Biochemist: The target is an MmcQ/YjbR family DNA-binding protein.

Target sequence: MNATGEDARRYALSLPDTTEQFAWGMPIFRVGGKLFLTLPEEETSMAVRCPIIDRDELVVAEPAKFWIAPHEAGNAWVRARLAALDDRAELEAIIADSWRQAAPRHLLGDDE

Starting minibinder sequence: MEEIDEKIREIKIKILRKLIIKAKGNPEMEEAIEEILKDGVEEFTPQDAFIFADALGGDEEIDKLGEELVKALRER

Computed backbone of the complex, before any changes:
Amino acid sequence: MNATGEDARRYALSLPDTTEQFAWGMPIFRVGGKLFLTLPEEETSMAVRCPIIDRDELVVAEPAKFWIAPHEAGNAWVRARLAALDDRAELEAIIADSWRQAAPRHLLGDDE
Amino acid sequence: MEEIDEKIREIKIKILRKLIIKAKGNPEMEEAIEEILKDGVEEFTPQDAFIFADALGGDEEIDKLGEELVKALRER
């Protein structure tokens, strides 16, 4: 898929209580005040929350799609190349997982 | 143009120095910021800085420097 920042923005804004702001020259997205998505590098990539163990596995398995930004090895975030994603379902799953990590408990429901 | 490159570097260093103060008590982040100051300032991007700042609780002074950095990069 040739995903774009517009694709990511549209999906992110479809999620509950999600807002877009511009900070430090890029679009950022928060849920309940917590950051879960940024679109750096003129919206050619995205940064999303990802537990370090899972992030490290993604980078090994799919290095064309995922990488760790310089200086961010200790941060639970991963970068993804939007144009390299397979399809819309993958794009949406990556964003939704990050949203779920940032969302306040009342938005996640009882099934966690 | 050469003056703008020096301005960009100066702003990045100011951000990093404020970030290291906020990173006291977080040895992993403190080490990461020290490495950037030592040999990584040129590769330090607004996205990198924003993620560090967000993780460390944010700061209005750092946000002002971040906006200055973006302005300087647009002028280059």
């Amino acid at each position: 898929m040739n995903a774009t920042g517009e694709d990511a923005r549209r999906y992110a804004l479809s999620l509950p209580d999600t807002t877009e702001q511009f900070a430090w020259g890029m679009p950022i997205f928060r849920v309940g005040g917590k950051l879960f998505l940024t679109l750096p590098e003129e919206e050619t990539s995205m940064a999303v929350r990802c537990p370090i163990i899972d992030r490290d596995e993604l980078v090994v398995a799919e290095p064309a799609k995922f990488w760790i930004a310089p200086h961010e090895a200790g941060n639970a975030w991963v970068r993804a190349r939007l144009a390299a994603l397979d399809d819309r379902a993958e794009l949406e799953a990556i964003i939704a997982d990050s949203w779920r990590q940032a969302a306040p408990r009342h938005l996640l429901g009882d099934d966690e | 143009m050469e003056e703008i490159d020096e301005k960009i570097r100066e702003i990045k260093i100011k951000i990093l120095r404020k970030l290291i103060i906020k990173a006291k008590g977080n040895p992993e982040m403190e080490e990461a910021i020290e490495e950037i100051l030592k040999d990584g300032v040129e590769e330090f991007t607004p996205q990198d800085a924003f993620i560090f700042a967000d993780a460390l609780g944010g700061d209005e002074e750092i946000d002002k420097l971040g906006e200055e950095l973006v302005k300087a990069l647009r002028e280059r």

All structures and effects on binding here are computed predictions, not measurements.

What happens when the binder takes isoleucine 62 to valine and valine 70 to tyrosine?

Structural biologist: The pair is predicted to be deleterious, so the starting design remains our reference. Both original residues sit in helix 4 and rest against the target's Trp24. Shrinking one and enlarging the other may spoil the fit around that ring, but the mutant cannot be placed reliably on the target, so its contacts are unknown.

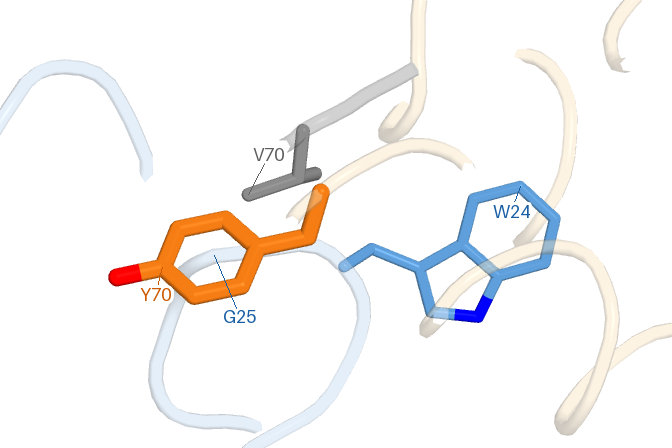
Valine 70 to tyrosine near target Trp24 and Gly25, with the old side chain gray, the new one orange and target residues blue. In every panel, a dashed line is a polar contact in that particular model; only those that persist from model to model count as bonds in the text.

Biochemist: What about phenylalanine 50 to lysine with arginine 74 to valine?

Structural biologist: A large predicted loss. Binder Phe50, in helix 3, nestles among the target's Ala23, Trp24, Met26, Ile28, Leu35 and Thr38, while binder Arg74 only grazes target Gly25. Putting a charge into that greasy patch is the likely problem, though the substitutions come together and no dependable binding arrangement emerges.

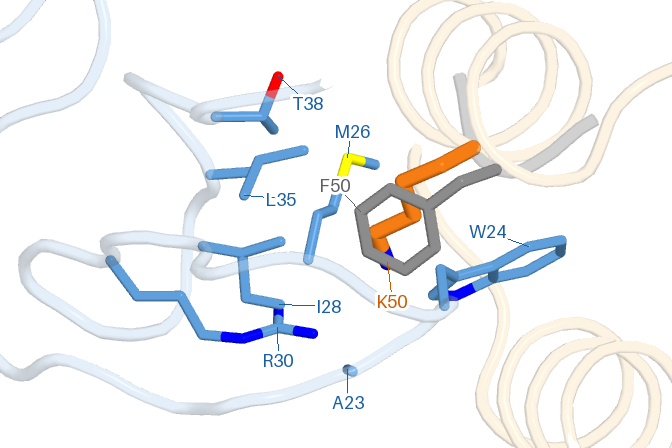
Phenylalanine 50 to lysine among target Ala23, Trp24, Met26, Ile28, Leu35 and Thr38.

Biochemist: And glycine 40 to serine alone?

Structural biologist: It is predicted to be neutral and is not kept. Either residue at this helix 2 position just brushes target His71, so the added hydroxyl seems to offer little. Binder Phe50 loses its contact with target Ala23 at no evident cost.

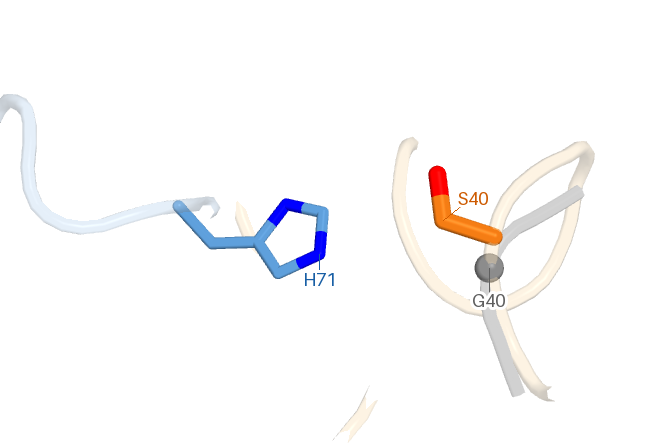
Glycine 40 to serine beside target His71.

Biochemist: How does glutamine 47 to serine fare with phenylalanine 52 to tyrosine?

Structural biologist: Predicted affinity increases greatly, and this mutant becomes the reference. In helix 3, Gln47 lies against the target's Met26, Pro40 and Arg79; the shorter serine keeps the Met26 contact and hydrogen bonds to Arg79. Binder Phe52 hardly reaches target His71 and Asn75, whereas tyrosine, with its extra hydroxyl, bonds to the His71 backbone. Target Trp24 also gains packing from binder Ala53 and Glu67 while losing Ile15. Either new hydrogen bond could contribute.

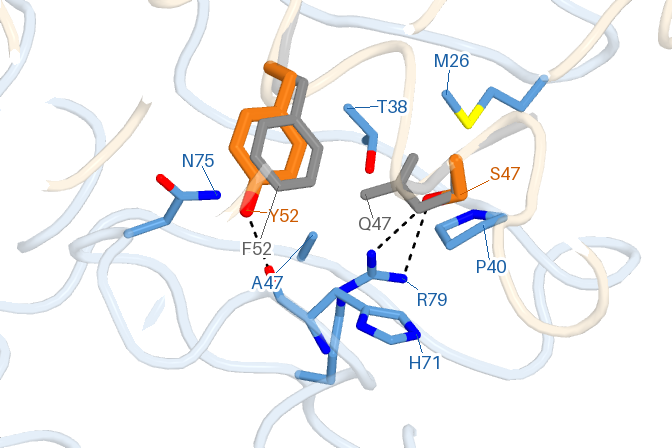
Glutamine 47 to serine and phenylalanine 52 to tyrosine, with target Met26, Pro40, His71, Asn75 and Arg79.

Biochemist: From there, what do tyrosine 52 to leucine and glutamate 67 to valine do?

Structural biologist: The modelled interface deteriorates sharply. Leucine gives up the hydrogen bond to the target's His71 backbone and merely skims Asn75. Valine, in helix 4, still touches target Trp24 but loses glutamate's bond to its backbone. Neither new side chain can form hydrogen bonds, which may explain the result, although packing shifts elsewhere too.

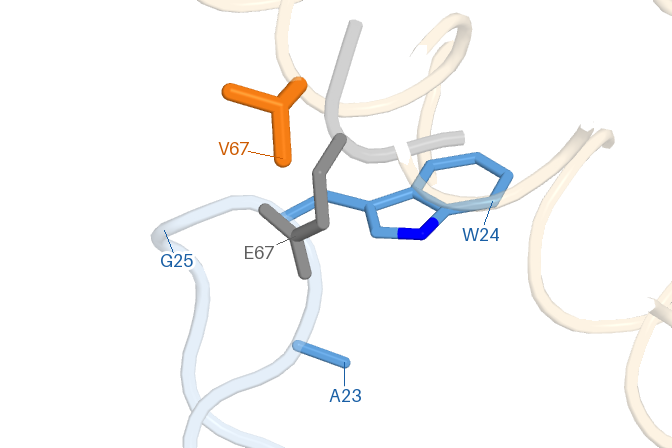
Glutamate 67 to valine beside target Ala23, Trp24 and Gly25.

Biochemist: What of methionine 29 to histidine and glutamate 43 to glutamine, both in helix 2?

Structural biologist: Predicted affinity decreases. Histidine turns a glancing contact with target Asn75 into a hydrogen bond, and position 43 stays at the fringe of target His71. Binder Phe50 loses its contact with target Thr38, but these small changes don't clearly explain the decline.

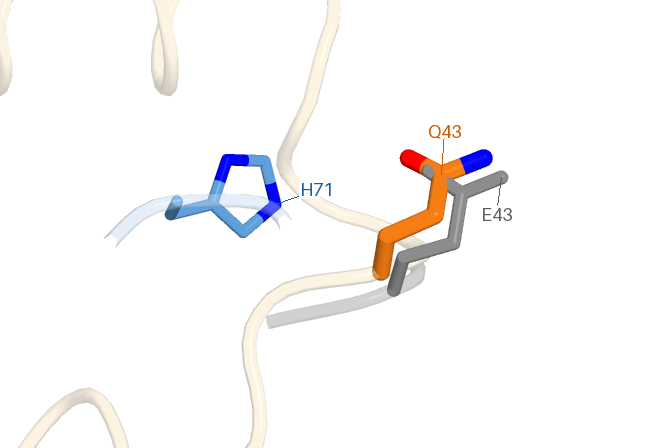
Glutamate 43 to glutamine near target His71.

Biochemist: Suppose we take aspartate 5 to glutamate and serine 47 to glutamine.

Structural biologist: That is predicted to be highly damaging. Position 5, in helix 1, has no consistent contact either way. Glutamine resumes its packing against target Met26, Pro40 and Arg79, without serine's hydrogen bond, and binder Ala53 and Glu67 stop packing against target Trp24. This suggests that a short residue at 47 matters, though the substitution isn't isolated.

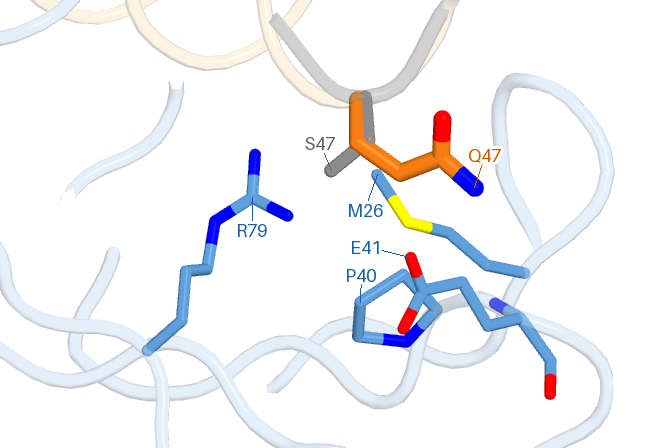
Serine 47 to glutamine with target Met26, Pro40, Glu41 and Arg79.

Biochemist: And lysine 14 to glutamate with glutamate 35 to serine?

Structural biologist: Predicted affinity is essentially unchanged, and the reference stands. Position 14, in helix 1, makes no lasting contact before or after, and Ser35, in helix 2, only just reaches target His71. Both probably lie too far toward the periphery for their charges to matter much.

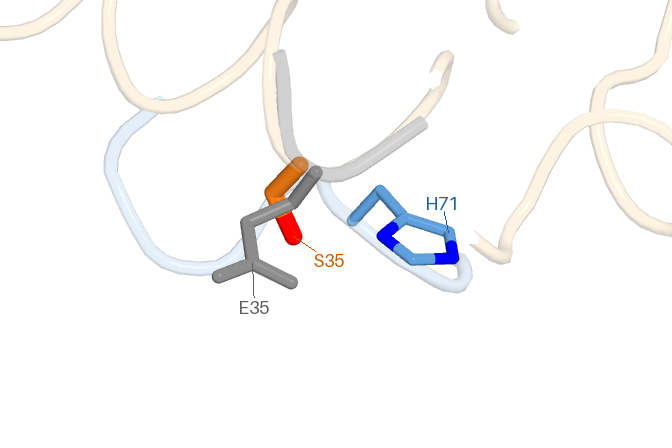
Glutamate 35 to serine near target His71.

Biochemist: What comes of aspartate 48 to glutamine and alanine 49 to glycine?

Structural biologist: A large predicted gain, and both helix 3 substitutions enter the reference. Binder Asp48 forms a salt bridge with target Arg79 but sits close to the negative Glu72. Glutamine gives up that bridge, lies against Glu72 and hydrogen bonds to the target's Pro70 backbone. Glycine largely loses alanine's contact with target Trp24, which gains packing from binder Ile15 and Pro46 and loses it from Ala53 and Glu67. Relief of charge repulsion is a plausible cause, but the repacking may count too.

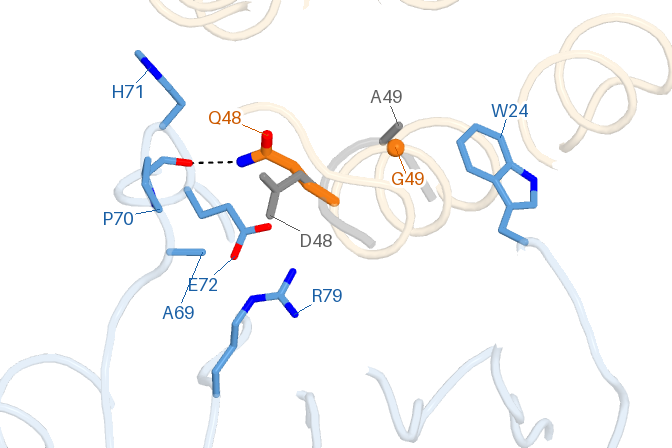
Aspartate 48 to glutamine and alanine 49 to glycine, with target Trp24, Pro70, Glu72 and Arg79.

Biochemist: How about serine 47 to asparagine?

Structural biologist: It is predicted to be tolerated, with no advantage, so serine stays. Both residues contact target Met26 and Pro40, and asparagine hydrogen bonds to target Thr38 in place of Arg79. Another compact polar residue apparently serves here. Binder Tyr52 also loses its bond to the target's His71 backbone, so that bond may be dispensable in this setting.

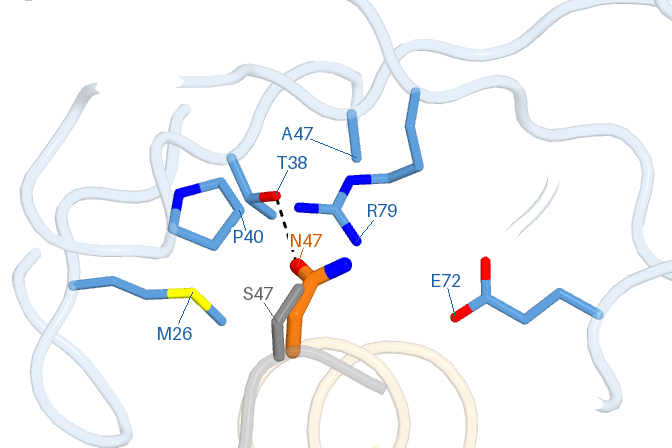
Serine 47 to asparagine among target Met26, Thr38, Pro40 and Arg79.

Biochemist: What follows from isoleucine 51 to arginine with tyrosine 52 to isoleucine?

Structural biologist: Predicted affinity decreases steeply. Binder Ile51, in helix 3, leans on target Trp77. Arginine keeps that contact and forms a salt bridge with target Glu72, but brings its positive charge near target Arg79. Isoleucine at 52 has no stable contact at all. Repulsion, the missing tyrosine or both could outweigh the new bridge.

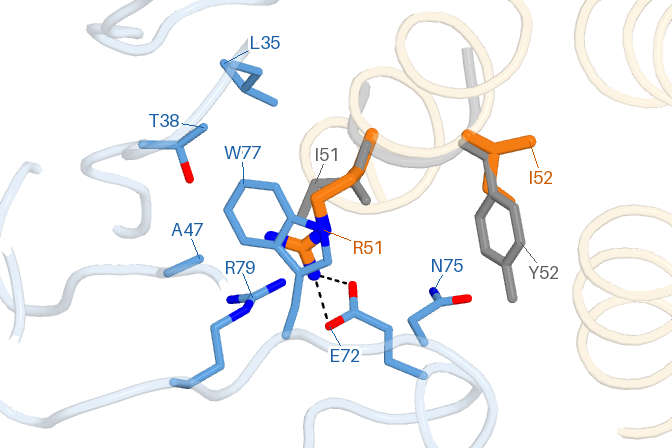
Isoleucine 51 to arginine and tyrosine 52 to isoleucine, with target Glu72, Asn75, Trp77 and Arg79.

Biochemist: And isoleucine 51 to tyrosine with isoleucine 62 to tryptophan?

Structural biologist: The mutant is predicted to be strongly deleterious. Tyrosine reaches target Asn75 as well as Trp77, but tryptophan scarcely meets target Trp24, where isoleucine had packed. Binder Glu67 loses its bond to the Trp24 backbone, and binder Ser47 its contact with target Pro40. The rings may be too bulky, though I can't apportion the effect.

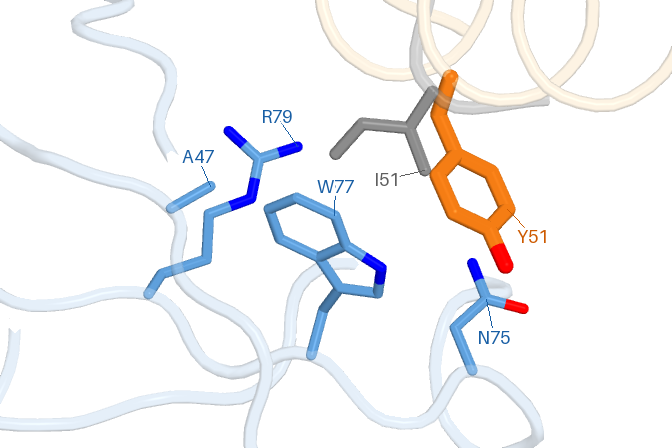
Isoleucine 51 to tyrosine beside target Ala47, Asn75, Trp77 and Arg79.

Biochemist: What does isoleucine 51 to leucine do by itself?

Structural biologist: The modelled interface improves, making this the new reference. Leucine rests on target Trp77 as isoleucine does, and binder Gln48 gains a hydrogen bond to target Glu72. The two side chains are the same size, so moving the branch point outward presumably lets this region fit more closely.

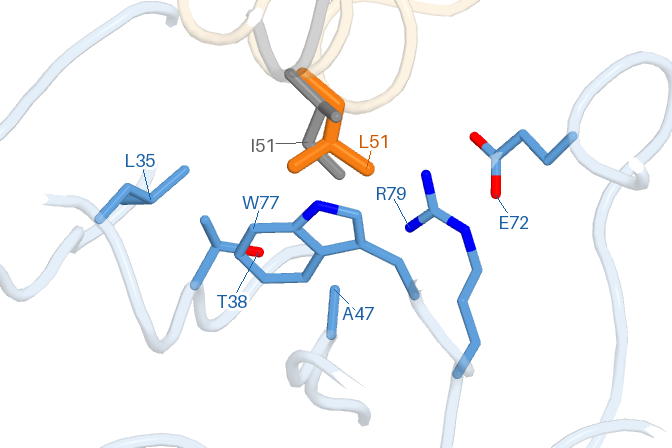
Isoleucine 51 to leucine with target Leu35, Glu72, Trp77 and Arg79.

Biochemist: And phenylalanine 50 to leucine?

Structural biologist: A predicted loss. Leucine retains the target's Trp24, Met26, Leu35 and Thr38 but no longer reaches Ala23 or Ile28. Binder Gln48 also loses its bond to target Glu72, and a new salt bridge from binder Asp54 to target Arg49 does not compensate. The aromatic ring seems to fill this patch better than a smaller hydrophobic group.

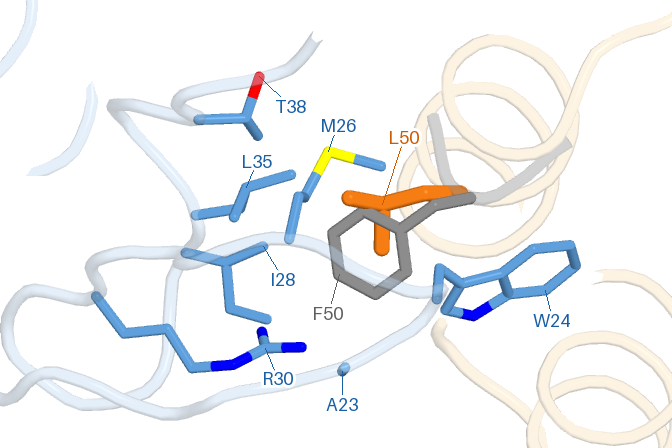
Phenylalanine 50 to leucine among target Ala23, Trp24, Met26, Ile28, Leu35 and Thr38.

Biochemist: What about glycine 40 to serine combined with leucine 51 to isoleucine?

Structural biologist: Together they are predicted to be damaging. Serine now packs against target His71 and hydrogen bonds to it, and isoleucine still meets target Trp77, but binder Glu43 loses its contact with target Pro70. Given the earlier single substitutions, giving up leucine is the likelier cause.

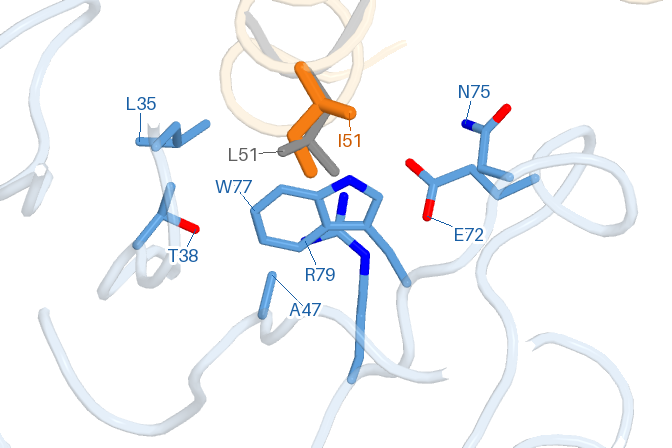
Leucine 51 to isoleucine near target Glu72, Asn75, Trp77 and Arg79.

Biochemist: How does aspartate 63 to glutamine turn out?

Structural biologist: It is predicted to be neutral, so aspartate remains. Both residues hydrogen bond from helix 4 to target Trp24, and the mutant adds a contact between binder Ala53 and that tryptophan. The negative charge appears unnecessary when the bond is preserved.

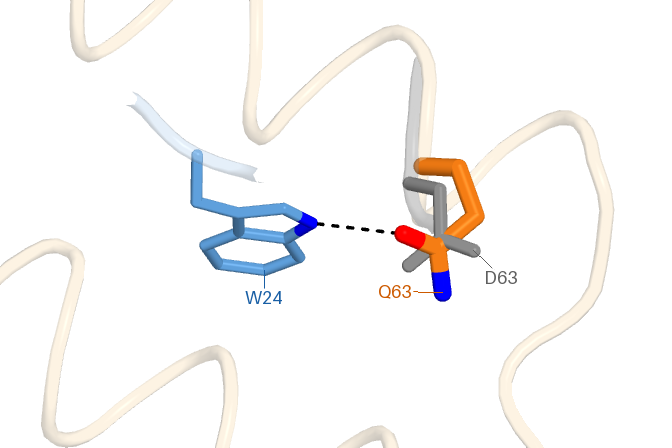
Aspartate 63 to glutamine beside target Trp24.

Biochemist: Which design comes out best overall?

Structural biologist: The one carrying glutamine 47 to serine, aspartate 48 to glutamine, alanine 49 to glycine, isoleucine 51 to leucine and phenylalanine 52 to tyrosine, all in helix 3. It shows a large predicted gain over the start, and its interface is modelled with confidence.

Final sequence: MEEIDEKIREIKIKILRKLIIKAKGNPEMEEAIEEILKDGVEEFTPSQGFLYADALGGDEEIDKLGEELVKALRER

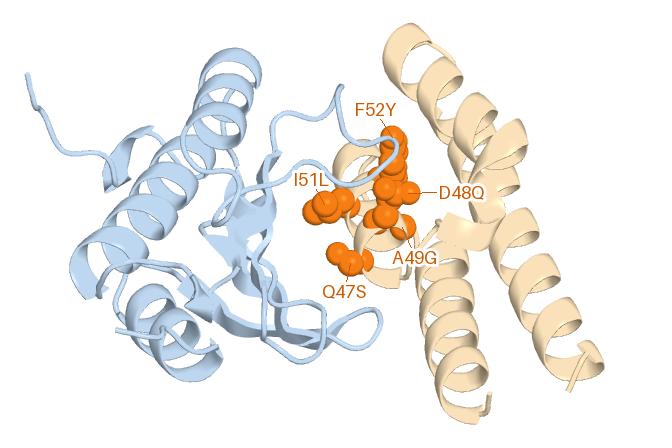
The whole final complex, with the target pale blue, the binder pale orange and side chains that differ from the start as orange spheres.

Biochemist: So what does this target want from a binder?

Structural biologist: The predictions favor a hydrophobic center on helix 3, with phenylalanine at 50 filling the patch around target Met26, Ile28 and Leu35, and leucine at 51 against target Trp77. Beside it they favor a short polar residue at 47, serine or asparagine, and uncharged glutamine at 48 together with glycine at 49. Tyrosine at 52 reaches the target's His71 backbone, though its own contribution is never isolated. Binder Asp54, never varied, keeps a salt bridge with target Arg30.

The favored design also surrounds target Trp24 with the binder's nonpolar Ile15, Pro46, Ile62 and Val70, and supplies hydrogen bonds from Glu67 and position 63, where aspartate or glutamine serves.

The predictions argue against shrinking Phe50. With less certainty, since these come from paired substitutions, they also disfavor a charge at 50, bulky rings at 51, 62 or 70, aliphatic residues at 52 or 67, and charges at 48 or 51, where pairing with one of the target's Glu72 and Arg79 risks repelling the other.